Target, a DUF1792 domain-containing protein from Helicobacter sp. MIT 03-1614: MKKYLVPHKEYGATEMSQIYATLEKYDFERHYALLKQLFVDKKIVVICGDKVLANVQYSIFEGVKEIFYIYGATKHAYQGVPRLKEQILKFSKDYVLIFALGPAGKALGYEMFKLGYRVLDIGHSIKDYDAYKRNVKMDLQGIAEFFAPDE

Starting minibinder, 90 residues: SEDSLASQLKEADEIFDEIEEDVKKNGLSSMAVERFLAELKIQAYLNIGNSKMEQAKNTDDPKKIKKYAKKAKEAFEKFEKAFERYEALQ

A model of the two together, with the target as the first chain:
């Protein structure tokens, strides 16, 4: 797979246009409202990249009962997975695990799911939600920025 | 490995269909059981939908972009339908 060798920030407008055309009529406002309901009044542990929270003005985690962050490296995240697992295991299964760590986090999320945790992989939603709240109108340029990779 | 959350959309559909059939055949239907199953669907389809979105963003092959984005939309629609069912059972 060569996706790590090709920066996602340089993907063309054609690729993003194709994603949005395929998603046409999907209601992202409702999507985020439902997603936020999964967090309200919950105790959560967020596993995310160490730069994902930079400059975030609008938190998708508003209304949570308790929140803790476990940070993985933005680059070479696969090498840090065993340490992340050790940190997660310190939390009881009352905590919902929220993964926003990209591909490296998916295998770890599945491991924790098999151990009995509730696991939600929210992908890029931390940054995507913030961008959505800052900009209530979307044009093609704004949509491309909205779905840009965090890397 | 096929243990990734992204590889489970078809399996998730089949597993939930089998569970629901077994619950019905064994007379185990109740609002509490149906709410619990709806909650599991919410989690599963949200995870799958987000995984497919990442796959769509991480390739430059137009056929794969369309395939993954379509699968993400399907998963998100099932996520929302499971949420509607969950609310209806309160």
């Amino acid at each position: 797979m060569k996706k790590y060798l090709v920066p996602h920030k340089e993907y063309g407008a054609t690729e993003m246009s194709q994603i949005y055309a395929t998603l046409e009529k999907y209601d992202f406002e409702r999507h985020y409202a439902l997603l936020k309901q999964l967090f309200v009044d919950k105790k959560i542990v967020v596993i995310c990249g160490d730069k994902v929270l930079a400059n975030v003005q609008y938190s998708i985690f508003e209304g949570v009962k308790e929140i803790f962050y476990i940070y993985g490296a933005t680059k070479h995240a696969y090498q840090g997975v065993p340490r992340l697992k050790e940190q997660i295991l310190k939390f009881s299964k009352d905590y919902v695990l929220i993964f926003a760590l990209g591909p490296a986090g998916k295998a770890l999320g599945y491991e924790m799911f098999k151990l009995g945790y509730r696991v939600l992989d929210i992908g890029h939603s931390i940054k995507d939600y913030d961008a959505y709240k800052r900009n209530v109108k979307m044009d093609l340029q704004g949509i491309a920025e909205f779905f840009a990779p965090d890397e | 490995s096929e243990d990734s959350l992204a590889s489970q959309l078809k399996e998730a559909d089949e597993i939930f269909d089998e569970i629901e059939e077994d619950v019905k055949k064994n007379g185990l239907s109740s609002m509490a059981v149906e709410r619990f199953l709806a909650e599991l669907k919410i989690q599963a389809y949200l995870n799958i939908g987000n995984s497919k979105m990442e796959q769509a963003k991480n390739t430059d092959d137009p056929k794969k972009i369309k395939k993954y984005a379509k699968k993400a939309k399907e998963a998100f629609e099932k996520f929302e339908k499971a949420f509607e069912r969950y609310e209806a059972l309160q």

The site comprised a helical stretch of the target from Gln18 to Leu38, a strand and loop from Arg118 to His124, and nearby residues such as Lys106, Asp128 and Phe147. The binder faced it with its second and third helices. All structures were predicted, and effects on binding were computed from them rather than measured. Each design was compared with the parent sequence, the best binder up to that point.

## Design 1

Here N47K, S51A and K73I were examined together. Predicted binding was greatly diminished. In the parent, binder Lys73 lay against target Leu23, while binder Asn47 and Ser51 only grazed target Asp121 and Lys106, respectively. The variant could not be placed reliably, so no single mutation could be blamed.

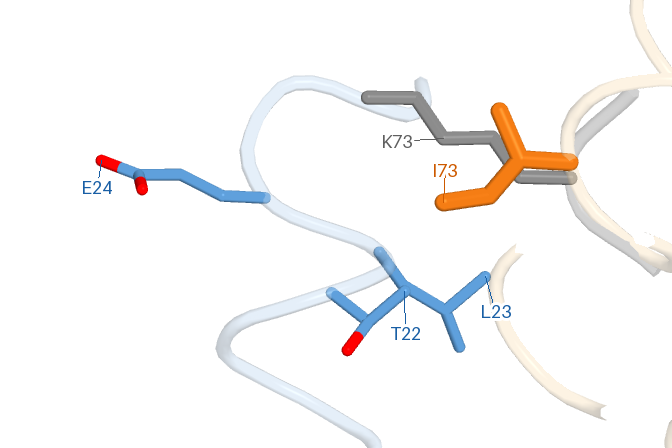
K73I near target Thr22, Leu23 and Glu24, with the variant laid onto the parent's pose (old side chain gray, new one orange, target residues blue). Dashes in these pictures mark polar contacts in a single prediction; the text counts only contacts that most of the models share.

## Design 2

E39L, L46F and K73Y seemed to hurt predicted binding badly. Binder Glu39 had brushed target Arg118, and binder Leu46 and Lys73 had rested on target Leu35 and Leu23. The aromatic rings may have been hard to accommodate, but no dependable complex emerged to show this.

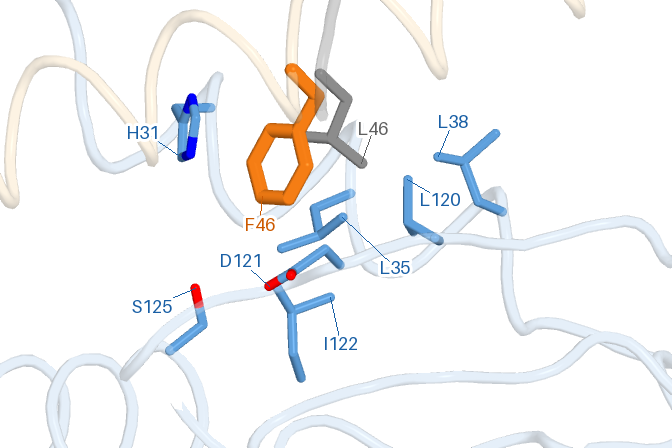
L46F among target His31, Leu35, Leu38, Leu120 and Ile122.

## Design 3

With F83V, binding was predicted to be better. On the third helix, binder Phe83 had covered target Leu34, Gln37 and Leu38; valine kept just the leucines. Binder Phe79 moved from target Leu34 to Leu35, which binder Leu46 left, and binder Gln43 gained a hydrogen bond to the backbone of target Asp121. The smaller hydrophobic side chain may have let the helices settle more favorably. This design became the parent sequence.

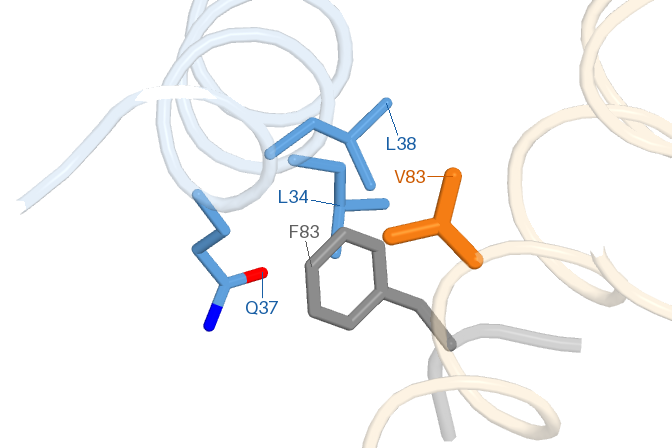
F83V beside target Leu34, Gln37 and Leu38.

## Design 4

By the model's reckoning, the Q43A, N47I, E54Q variant was a far weaker binder than the parent. On the second helix, Ala43 still touched target Asp121 but lacked glutamine's backbone hydrogen bond and its contact with target Leu120. Binder Ile47 leaned on target Lys106, and binder position 54 let go of target His124. The binder shifted, breaking the salt bridge from its Lys57 to target Asp128. Lost polar anchoring was a plausible cause.

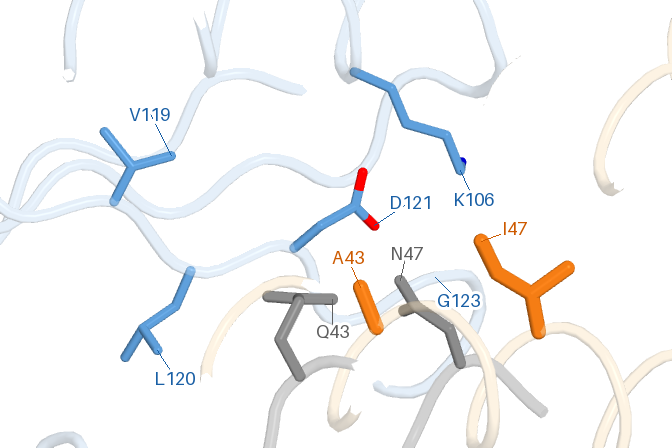
Q43A and N47I near target Lys106, Leu120 and Asp121.

## Design 5

The Q43S, N50H, E87L variant probably bound the target much better. Binder Ser43 kept the hydrogen bond to the backbone of target Asp121 with a shorter side chain, and binder Glu39 and Ile42 now reached target Leu120. Binder His50 traded asparagine's hydrogen bond to the backbone of target Ile122 for contact with target Gly123 and His124. Binder Leu87 settled against target Gln37, which glutamate had only skimmed.

Binder Asn47 also gained a hydrogen bond to target Lys106, although the salt bridge to target Asp128 was lost. A closer fit along the strand and loop may have accounted for the gain, but no mutation could be credited alone. All three were carried into the new parent sequence.

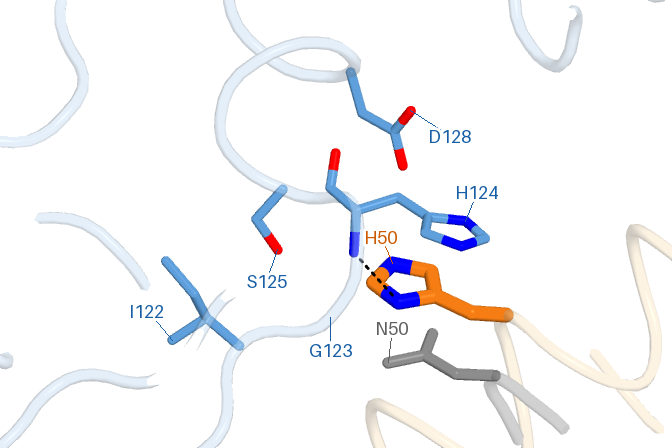
N50H beside target Ile122, Gly123, His124 and Asp128.

## Design 6

N47R, K57L and I65M together were a predicted regression from the parent. Binder Arg47 formed a salt bridge with target Asp121 but gave up asparagine's hydrogen bonds to that residue and to target Lys106. Binder Leu57 lost lysine's hydrogen bond to the backbone of target Phe147, though its own backbone bonded to target Tyr11. Binder Met65 extended beyond target Ile19 to Tyr11 and Glu15. The new contacts apparently did not repay those lost, and the parent was kept.

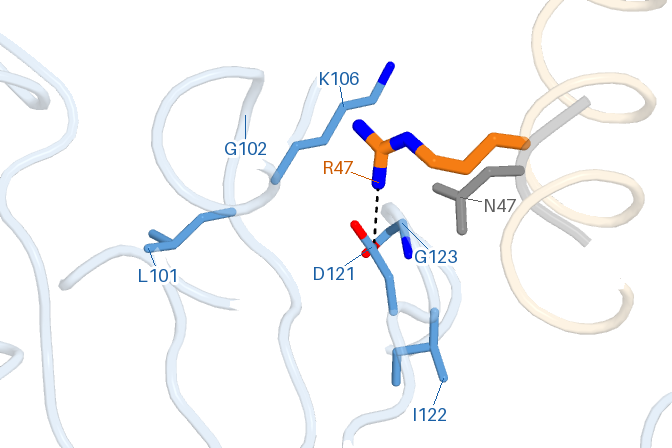
N47R near target Lys106, Asp121 and Gly123.

## Design 7

Here L46K, K66I and E80R were examined. Computed binding fell sharply. Binder Leu46 had lain against target Ile122, binder Glu80 had hydrogen-bonded to target Tyr26, and binder Lys66 had scarcely met target Gln18. A charge at a hydrophobic contact, or arginine near target Arg30, could have been costly, but the variant's placement was too uncertain to tell.

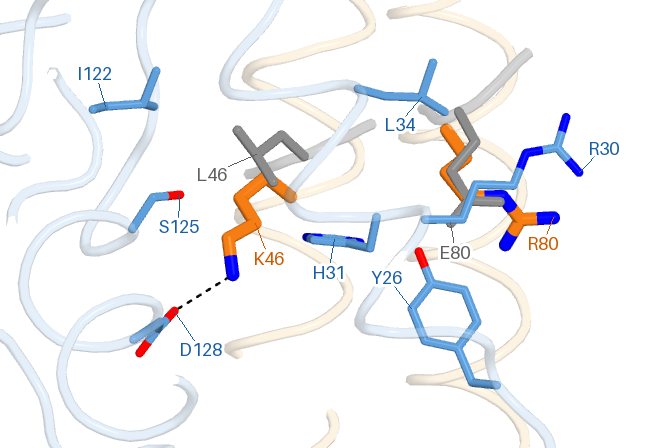
E80R and L46K with target Tyr26, Arg30, Leu34 and Ile122.

## Design 8

R35Q seemed not to matter for predicted binding. Binder Arg35 had sat close to the like charge of target Arg118, which glutamine only brushed. That repulsion was presumably minor, and the mutation was not kept.

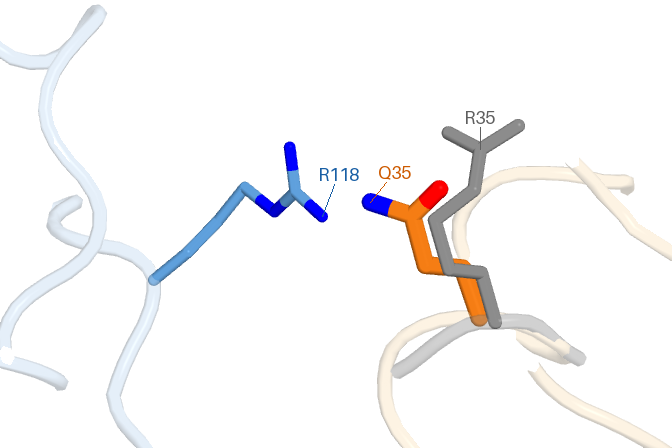
R35Q opposite target Arg118.

## Design 9

With A32E, binding was expected to be comparable. Neither alanine nor glutamate at this second-helix position made lasting contact with the target, so the added charge had no evident partner. The parent stood.

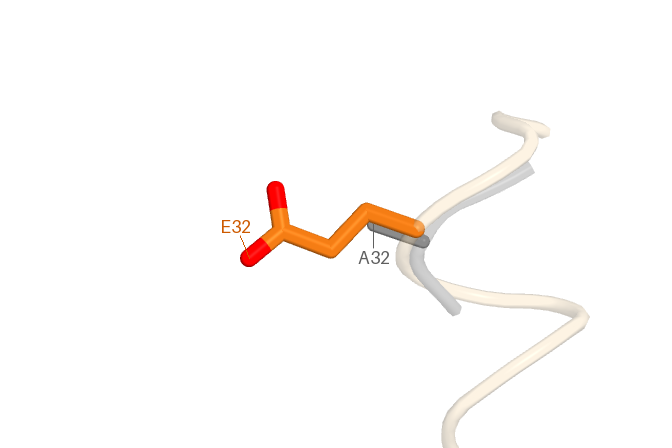
A32E, with no target residue close enough to be drawn.

## Design 10

The model rated the S43E, H50E, K57E variant far weaker than the parent. Binder Glu43 lost serine's backbone hydrogen bond and sat near the negative charge of target Asp121. Binder Glu50 hydrogen-bonded to target Ser125 and the His124 backbone but approached target Asp128. Binder position 57 left target Phe147 for Tyr11. Repulsion from the two aspartates likely outweighed the new bonds.

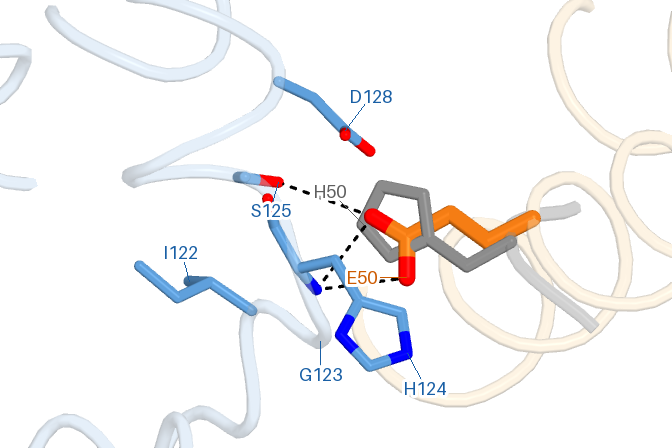
H50E near target Gly123, His124, Ser125 and Asp128.

## Design 11

The N47H, K57E, E84I variant probably bound the target less well. Binder His47 touched target Lys106 without asparagine's hydrogen bonds, binder Glu57 lost hold of target Phe147, and binder Ile84 could not keep glutamate's salt bridge to target Arg30. Any of these polar losses could have contributed.

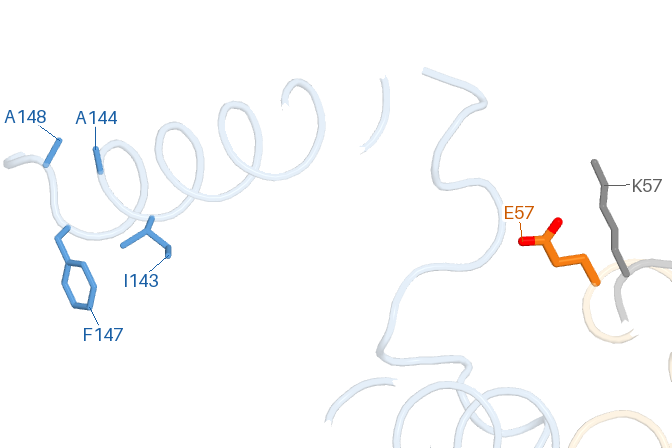
K57E near target Ile143, Ala144, Phe147 and Ala148.

## Design 12

E77K gave no predicted change from the parent. Glutamate and lysine both rested on target Tyr26, suggesting that this third-helix contact relied on the side chain's carbon stem rather than its charge. Glu77 was retained.

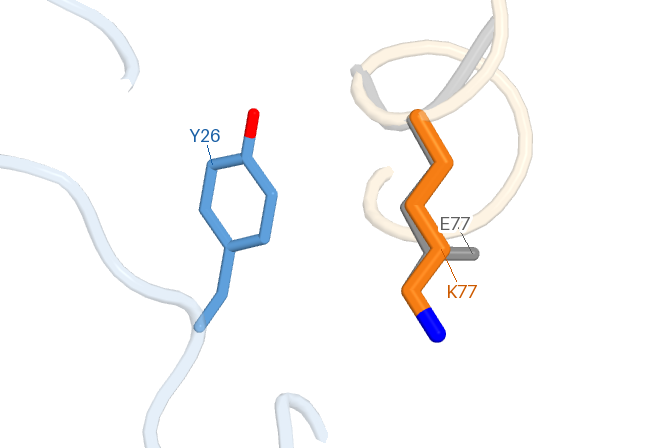
E77K against target Tyr26.

## Design 13

Here S43D was examined alone. Modelled binding was diminished. Aspartate preserved the hydrogen bond to the backbone of target Asp121 but made less contact with that residue, and binder Glu39 and Ile42 came away from target Leu120. The bond alone thus seemed insufficient; as with Glu43, an acid probably sat poorly beside the target's aspartate.

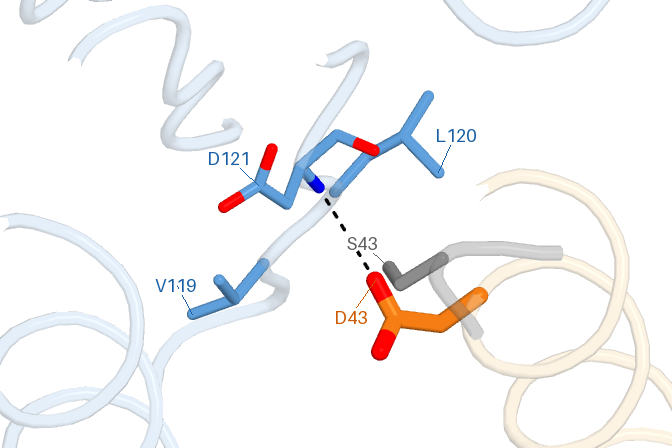
S43D beside target Val119, Leu120 and Asp121.

## Design 14

L46I appeared to make no difference to predicted binding. Isoleucine met target Ile122 as leucine had, so either aliphatic shape seemed to serve. Added contacts from binder Lys57 to target Ala148 and Pro149 brought no clear benefit, and the parent was kept.

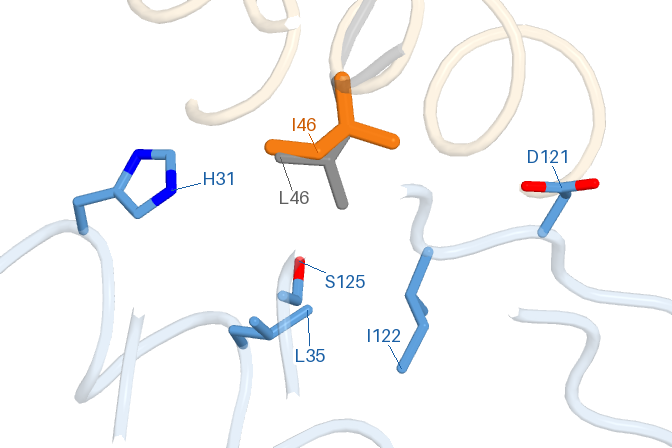
L46I among target His31, Leu35 and Ile122.

## Design 15

With Q90Y, binding was likely to be poorer. At the binder's C-terminus, glutamine had grazed target Lys42, whereas tyrosine grazed target Arg118. These faint contacts did not explain the decline.

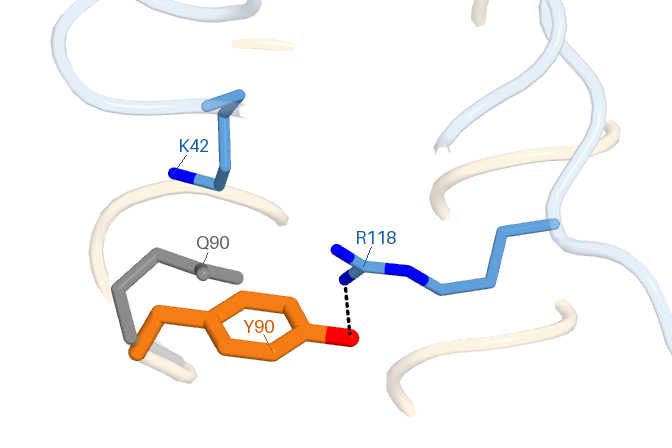
Q90Y near target Lys42 and Arg118.

## What the predictions favored

The best binder was design 5, carrying Q43S, N50H, F83V and E87L. It was confidently placed and predicted to bind far better than the start.

Final sequence: SEDSLASQLKEADEIFDEIEEDVKKNGLSSMAVERFLAELKISAYLNIGHSKMEQAKNTDDPKKIKKYAKKAKEAFEKFEKAVERYLALQ

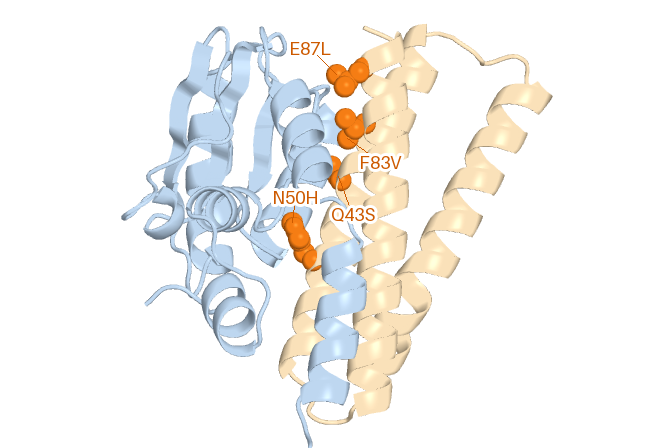
The final complex, with the target pale blue, the binder pale orange and side chains that differ from the start as orange spheres.

On the binder's third helix, the predictions favored a hydrophobic face: Ile65 and Ala69 on target Ile19, Phe76 and Phe79 around target His31, and valine rather than phenylalanine at 83 on target Leu34 and Leu38. Binder Leu87 met target Gln37, while binder Glu80 and Glu84 paired with target Tyr26 and Arg30.

On the second helix, they favored leucine or isoleucine at 46 against target Ile122, and uncharged polar residues along the strand and loop: Ser43 at the backbone of target Asp121, Asn47 bridging target Lys106 and Asp121, and His50 at target His124. Binder Lys57 held the backbone of target Phe147. The tested changes at binder positions 32, 35 and 77 mattered little.

The predictions argued against acids facing target Asp121 and against tyrosine at binder position 90. Glutamate near target Asp128 and every replacement of binder Asn47, Lys57 or Lys73 also appeared in designs predicted to be weaker, though always alongside other mutations.